# Tuning a minibinder against CbiX

The target was the bacterial cobalamin biosynthesis protein CbiX.

Target sequence: MDSKKTIKEKIGLLIIDHGSRKREANHMLFEIVKLVRSIKPDLIIYGAHMELAVPTIEDGIKWCIKNGATHIIAHPYMLSPGRHAKEDIPRMINTIVSKKSNITYEVTDPLGVDTRIAELVLKRSGF

Starting minibinder: GESRMTLESLRRLIEEGLAELRAAGVPEEEVKIVAFEVRLFLEQLEARGEANVSEDQVRSAYDIAKKILERALADFREANQ

Predicted starting complex, target first:
Amino acid sequence: MDSKKTIKEKIGLLIIDHGSRKREANHMLFEIVKLVRSIKPDLIIYGAHMELAVPTIEDGIKWCIKNGATHIIAHPYMLSPGRHAKEDIPRMINTIVSKKSNITYEVTDPLGVDTRIAELVLKRSGF
Amino acid sequence: GESRMTLESLRRLIEEGLAELRAAGVPEEEVKIVAFEVRLFLEQLEARGEANVSEDQVRSAYDIAKKILERALADFREANQ
Repeated sequence: MDSKKTIKEKIGLLIIDHGSRKREANHMLFEIVKLVRSIKPDLIIYGAHMELAVPTIEDGIKWCIKNGATHIIAHPYMLSPGRHAKEDIPRMINTIVSKKSNITYEVTDPLGVDTRIAELVLKRSGF
Repeated sequence: GESRMTLESLRRLIEEGLAELRAAGVPEEEVKIVAFEVRLFLEQLEARGEANVSEDQVRSAYDIAKKILERALADFREANQ
């Protein structure tokens, strides 16, 4: 993706976890960001925490927009749908993005069920 | 040329912030974690090429990196008071 592209449908991906008092837990999110970038190097992507840590969701949204995103895909970096993934994150994103002209958003399902997750379980279990 | 916010400004913020963490006694393993997080901004901007990076992009990265560094220091001091 050429950075000289204008405002035509540039997607920013924001992966969002709950946030933790433990720095090690918060750090894992950014290791995932780096891995995603190694797979898709031109992607506007960052991580953010719902609470307890920085960067915040607002910080992450600002980063995406400043890097040219016109559409933000918010991904709850969580295994299963719960109140945070289904209610809190969508509400928080809407509150921030609805104030922005010409920025759209969507919130994805969390990681959930996927063959690749099942394979990772087996790998981590020694199979 | 750059009288304001540049990639060098961001690099300096990061180096000085990490040095401050070390001087405060933050364990090196935690400093490395913070370094990873703040340098991720620099890496993303550098990958675009300096000519393709605006002052607004650098300022956004600078502000967030500063928050991360300041929070790490505050958390450490709170835990060790």

All structures and binding effects described here were computed, and only experiments could confirm them.

## Helix 2 and the central contacts

Round 1 introduced I33M into the binder's second helix, where isoleucine lay against target R23 and H27. The mutation was predicted to boost binding greatly, and this became the best design so far. Methionine kept both neighbors, reached target E24 and made a backbone hydrogen bond to H27. Its longer, unbranched side chain probably fitted better along these polar residues.

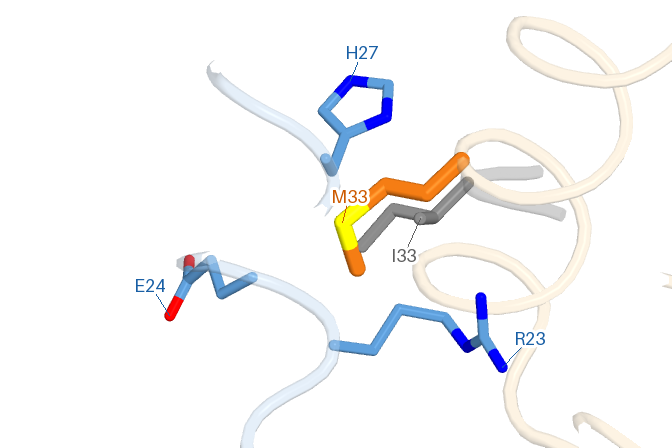
I33M beside target R23, E24 and H27, with the old side chain in gray, the new one in orange and target residues in blue. The close-ups each come from a single predicted structure, whose polar contacts are dashed; some don't hold up in repeat predictions, and the text doesn't count them.

Round 2 tested F36V, replacing a ring that covered target H27, F30, E31 and K34. Predicted affinity was essentially unchanged, and the mutation was not kept. Valine touched only H27 and K34, suggesting that the ring's wider coverage contributed little in this design.

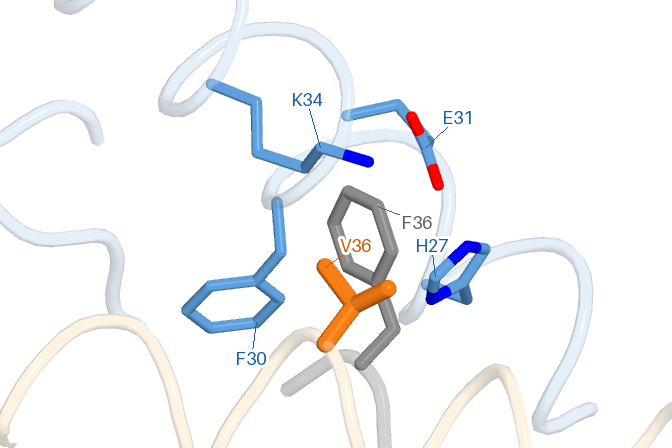
F36V with target H27, F30, E31 and K34.

Round 3 combined L40M/Q44M/S60V. Binder L40 contacted target F30, V33, K34 and Y46; Q44 met target R37 and W63 and hydrogen-bonded to the I45 backbone; and S60, on helix 3, touched target K66. The variant was expected to be a stronger binder and became the best design so far. M40 gave up target Y46, while M44 gained it and lost the hydrogen bond. V60 added target K62 and W63, and binder D56 formed a salt bridge with K66. More nonpolar cover around the target's aromatic rings may have helped, though no mutation could be credited alone.

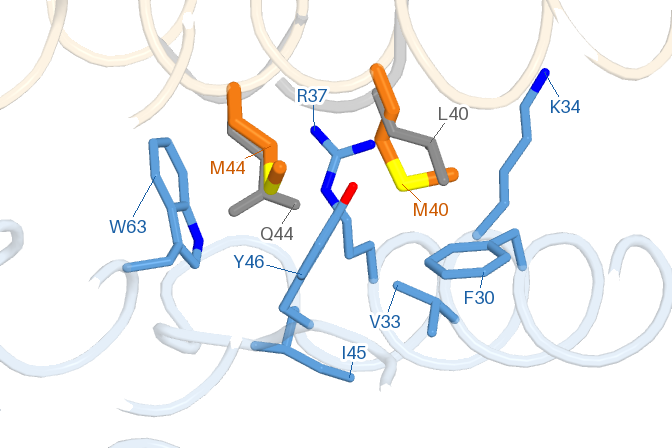
L40M and Q44M among target F30, V33, K34, R37, I45, Y46 and W63.

In round 4, D56G/K67R altered two salt-bridging residues on helix 3, paired with target K66 and D59 respectively. The variant was about level by the score and was set aside. Glycine hardly reached K66, whereas arginine preserved the D59 bridge and touched target V54. Either the lost bridge mattered little or the changes offset each other.

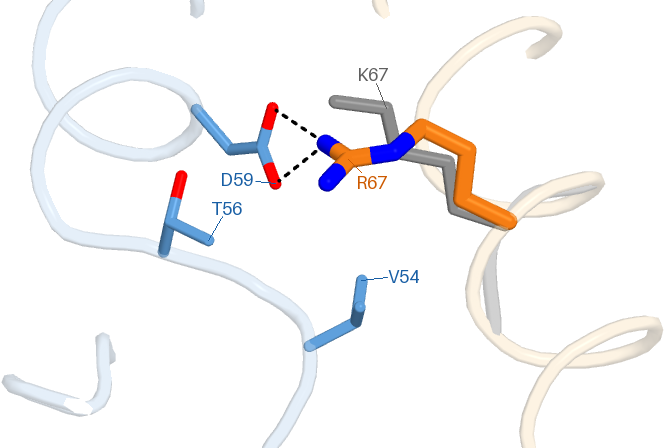
K67R near target V54, T56 and D59.

Round 5 tried M40Y/Q57L/I64D. Binder M40 rested on target F30, V33 and K34, Q57 hydrogen-bonded to target N67, and I64 lay against target P55 and D59. Predicted affinity was much lower. Tyrosine left F30 and K34 for target R37, Y46 and the I45 backbone, while leucine touched K66 and N67 without the hydrogen bond. Aspartate put a negative charge beside target D59, a plausible source of repulsion, although any of the three could have contributed.

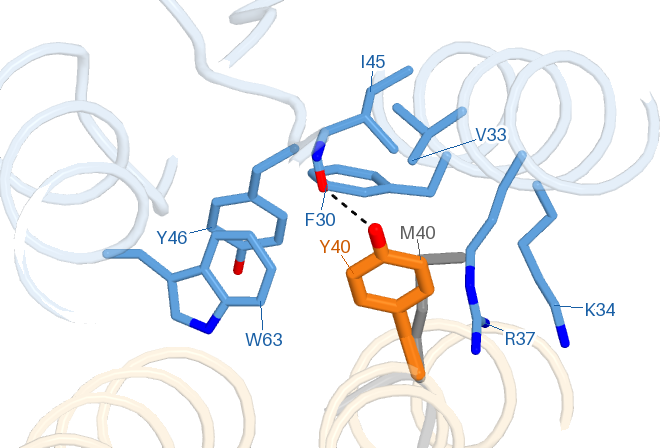
M40Y with target F30, V33, K34, R37, I45, Y46 and W63.

## Around target F30

Round 6 made F36Y/E37R, changing the binder ring over target H27, F30, E31 and K34 and the adjacent glutamate on F30. The pair was predicted to diminish binding and was dropped. Tyrosine retained the ring's contacts, and arginine kept F30 while adding hydrogen bonds involving target Y46, H49 and V54. The contacts did not explain the decline, though burying arginine's charge may have carried a cost.

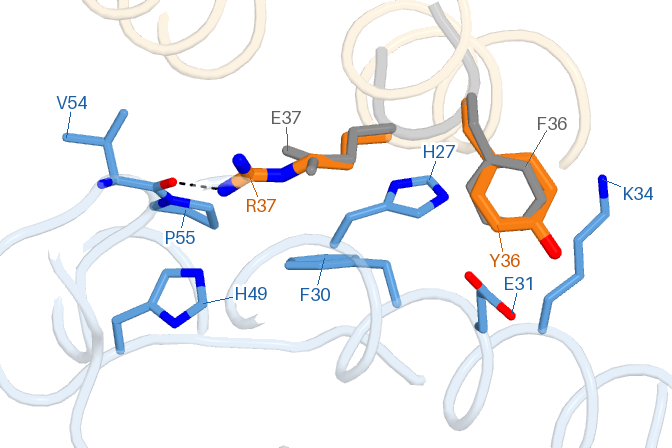
F36Y and E37R near target H27, F30, E31, K34, H49, V54 and P55.

Round 7 applied F36V/I64K/I68L to that same ring and to two helix 3 isoleucines, I64 on target P55 and D59, and I68 on target V54 and P55. The design was far inferior by the score, and no reliable bound structure emerged. Since F36V alone had been tolerated earlier, suspicion fell on the helix 3 changes, which may have spoiled the nonpolar fit around target P55.

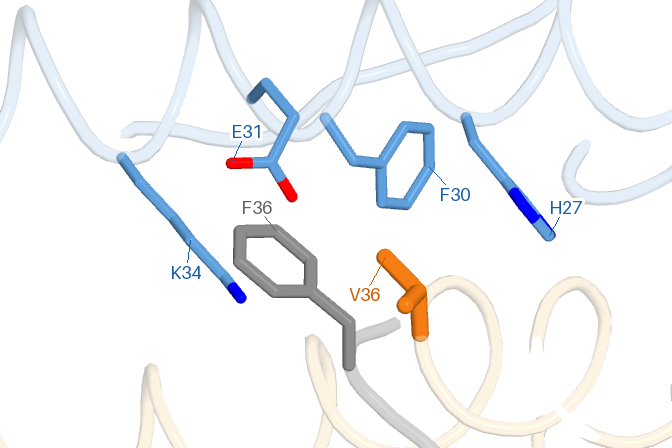
F36V alongside target H27, F30, E31 and K34.

Round 8 changed only the binder glutamate resting on target F30, with E37L. This was expected to be a weaker binder and was not retained. Leucine still touched F30, but binder M33 lost its backbone hydrogen bond to H27, and binder E30 left target R23. Greater hydrophobicity was evidently not enough here; side-chain shape may have mattered more.

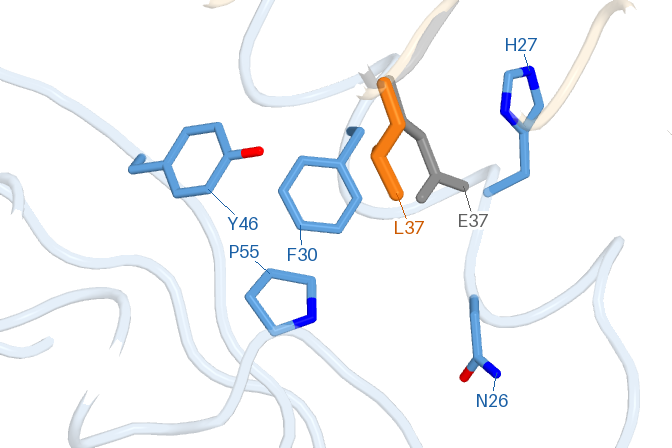
E37L amid target N26, H27, F30, Y46 and P55.

Round 9 brought together E37I/V60W/R71V. Binder E37 touched target F30, V60 sat on target K62, W63 and K66, and R71 contacted target V54 and hydrogen-bonded to the L52 backbone. The set was predicted to diminish binding sharply. Isoleucine stayed on F30 and tryptophan added target D59, but V71 only grazed V54. Losing the L52 hydrogen bond, along with binder D56's bridge to K66, may have outweighed the added packing.

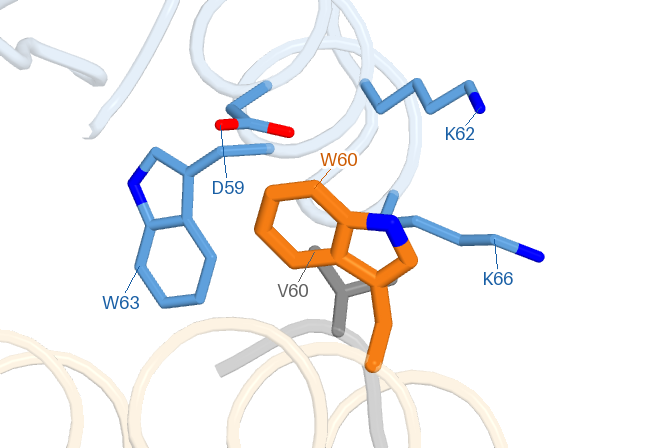
V60W against target D59, K62, W63 and K66.

Round 10 examined F36E/L45T/D75E. Besides binder F36 on target H27, F30, E31 and K34, this involved L45 on target W63 and D75, which bridged to target R23. Predicted affinity came out far lower. E36 hydrogen-bonded to H27 and touched F30, E75 preserved the bridge, and T45 had no consistent partner. Uncovering W63 and placing an acid near target E31 were both possible causes.

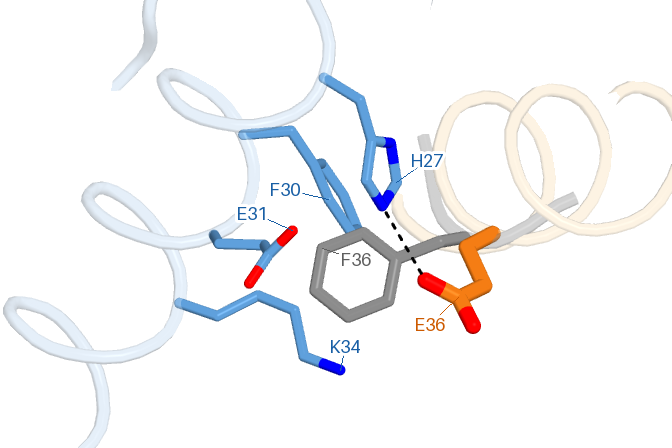
F36E facing target H27, F30, E31 and K34.

Round 11 paired E37P/F41L, at the binder glutamate on target F30 and the phenylalanine on target Y46 and W63. The pair was predicted to boost binding and gave the new best design so far. Proline kept F30 and gained a backbone hydrogen bond with Y46, while leucine retained both aromatic partners. Smaller side chains may have let the helix settle more snugly, though their effects were not separated. Binder M33's hydrogen bond to H27 and binder E30's contact with R23 disappeared, as in round 8, so neither seemed essential.

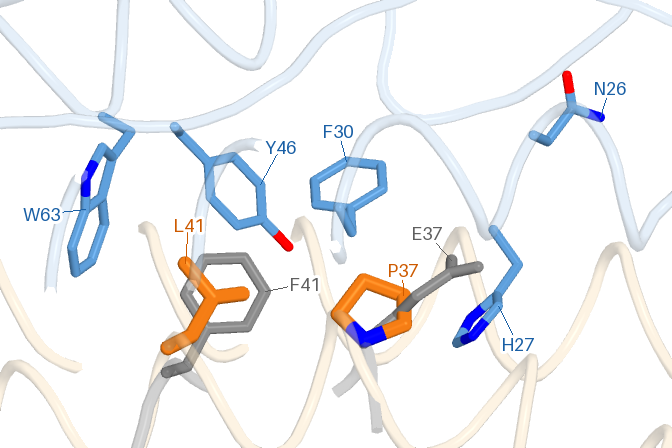
E37P and F41L with target N26, H27, F30, Y46 and W63.

## Target W63 and the flanking contacts

In round 12, A61V enlarged the helix 3 alanine that lay against target W63. The result was expected to be a much weaker binder. Valine scarcely touched W63, and although binder I64 now reached that ring, binder L45 lost it, M44 lost target Y46 and E43 lost its bridge to target R37. The branched side chain probably crowded a tight space and displaced the neighboring helix.

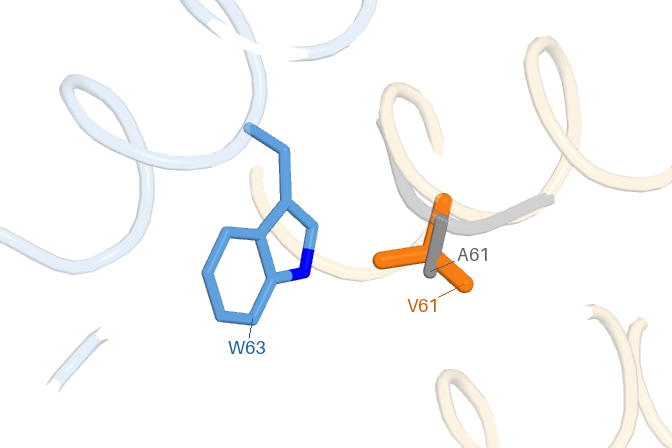
A61V next to target W63.

Round 13 tested Q57E/A72F, where binder Q57 hydrogen-bonded to target N67 and A72 just brushed target R23. By the score, the variant was markedly inferior. Glutamate traded N67 for contact with target K66. Phenylalanine reached R23, but binder M33 and V34 lost that residue and M40 lost target F30. The new ring may have disturbed existing packing, on top of the missing N67 hydrogen bond.

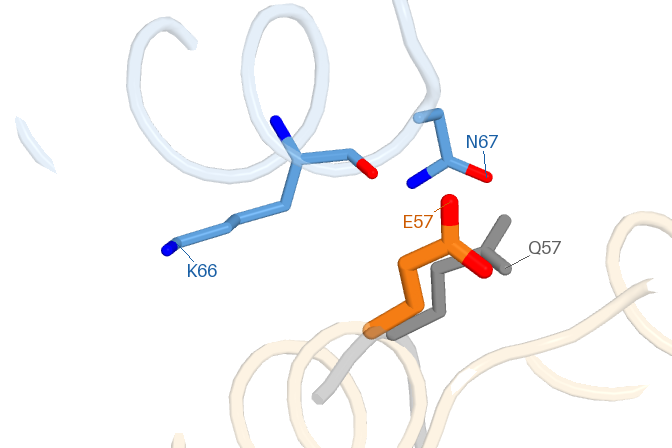
Q57E near target K66 and N67.

## The nonpolar center and its rim

Round 14 made M40Q/K67R. Binder M40 by then spanned target F30, V33, K34, R37 and Y46, while K67 touched target V54 and bridged to D59. Predicted affinity was substantially lower. Arginine kept the bridge, but glutamine offered only a hydrogen bond to the F30 backbone. With K67R apparently tolerated in round 4, the likelier cause was the loss of methionine's broad nonpolar contact.

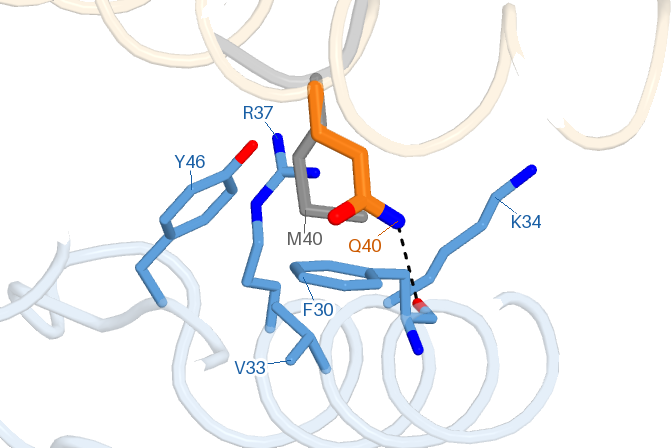
M40Q among target F30, V33, K34, R37 and Y46.

Round 15 introduced E30W/P37M/D75N. Binder E30 and D75 were only marginally in contact with target R23, whereas P37 rested on target F30 and made a backbone hydrogen bond with Y46. The combination was predicted to diminish binding severely and yielded no dependable pose. Added bulk at binder position 30 or 37 may have interfered, but there were no trustworthy contacts to check.

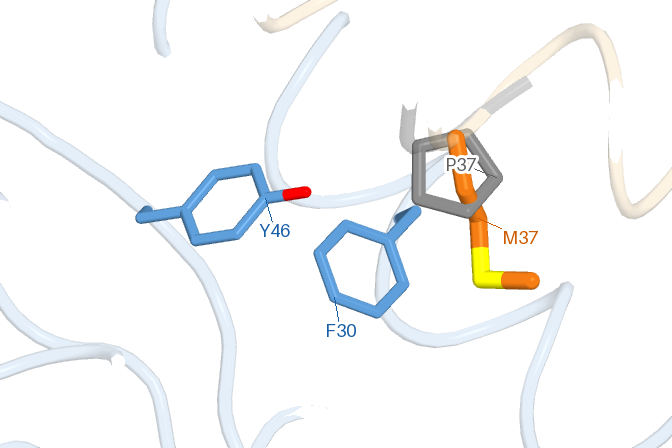
P37M near target F30 and Y46, with the variant overlaid on the earlier design's pose.

Round 16 tried L45V/V60I/I68R. Binder L45 touched target W63, V60 covered target K62, W63 and K66, and I68 met target V54 and P55. The variant was expected to be a far weaker binder, and it too could not be placed with confidence. Shortening L45 or putting a charge into I68's nonpolar site were reasonable but untested explanations.

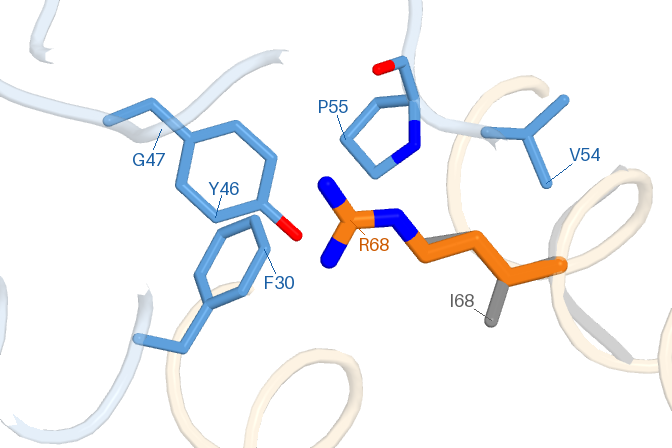
I68R near target F30, Y46, G47, V54 and P55, with the variant superimposed on the earlier design's pose.

Round 17 replaced two binder methionines through M40V/M44E. M40 reached target F30, V33, K34, R37 and Y46, and M44 lay on target R37, Y46 and W63. Predicted affinity was again much lower. Valine lost F30 and V33, while glutamate kept only W63 and formed no bridge to R37. This surface appeared to favor long nonpolar side chains.

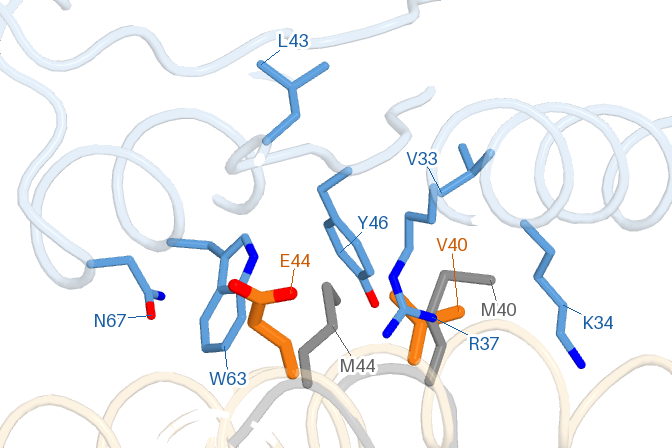
M40V and M44E with target V33, K34, R37, L43, Y46, W63 and N67.

Round 18 combined E30Q/M33I/A72R. Binder E30 and A72 made little contact with target R23, while M33 lay along target R23, E24 and H27. The design was inferior by the score and was discarded. Glutamine hydrogen-bonded to R23 and E24, but isoleucine touched only H27, and R72 brought a positive charge close to R23. Reversing round 1 and adding repulsion probably outweighed the new bonds.

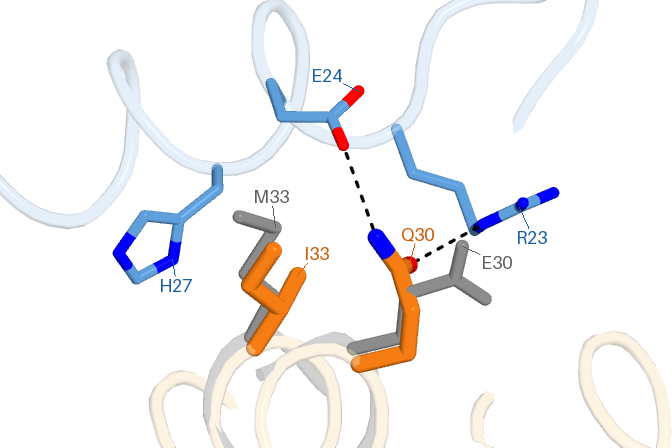
M33I and E30Q beside target R23, E24 and H27.

Round 19 tested M40Y/E43D, changing the binder methionine on target F30, V33, K34, R37 and Y46 and the glutamate bridging to R37. The pair was predicted to diminish binding greatly. Tyrosine gained target I45 and W63 but left F30 and K34, as in round 5, and binder M44 lost Y46. Aspartate, probably too short, made no lasting contact. Both the rearranged packing and the broken bridge could have contributed.

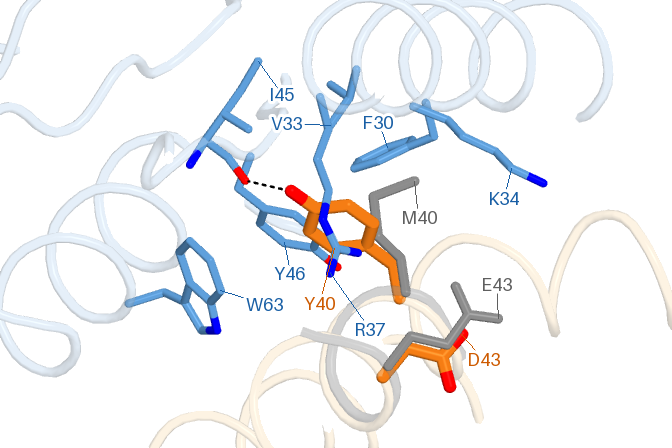
M40Y and E43D amid target F30, V33, K34, R37, I45, Y46 and W63.

## The interface as a whole

The best design overall came from round 11 and carried I33M/E37P/L40M/F41L/Q44M/S60V. Its predicted affinity was far higher than the starting design's, and its interface was modelled with confidence.

Final sequence: GESRMTLESLRRLIEEGLAELRAAGVPEEEVKMVAFPVRMLLEMLEARGEANVSEDQVRVAYDIAKKILERALADFREANQ

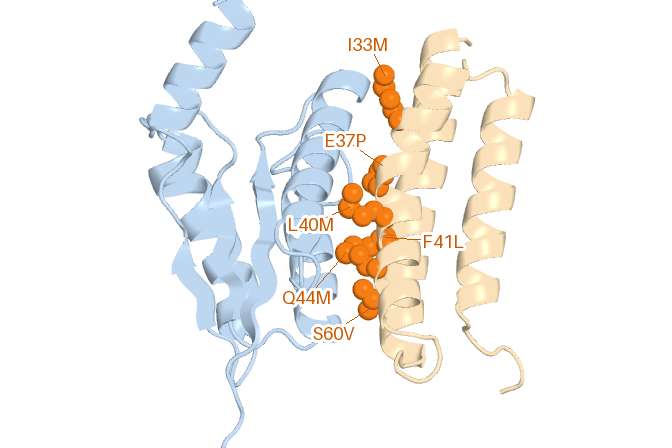
The final complex, with the target in pale blue, the binder in pale orange and side chains that differ from the start as orange spheres.

The predictions favored closely fitted nonpolar side chains over target F30, Y46 and W63: flexible methionines at binder positions 40 and 44, compact P37 together with L41, and L45, V60 and a small A61 around W63. The clearest single gain came from binder M33 along target R23, E24 and H27, while position 36 tolerated a smaller nonpolar residue. Binder I64 and I68 supplied packing near target V54, P55 and D59. At the rim, the favored design retained binder E43 for target R37, R48 and Q57 for target N67, a positive charge at position 67 for target D59, and R71 for the target L52 backbone.

The predictions argued against enlarging binder A61 and against leucine at position 37. With less certainty, because these mutations came in combinations, they also disfavored aromatic, polar or short replacements for binder M40, shortening L45, charges at positions 44, 64 or 68, and bulky or positive residues at position 72 beside target R23. Extra hydrogen bonds were no reliable guide to improvement, and preserving the central packing appeared to matter more.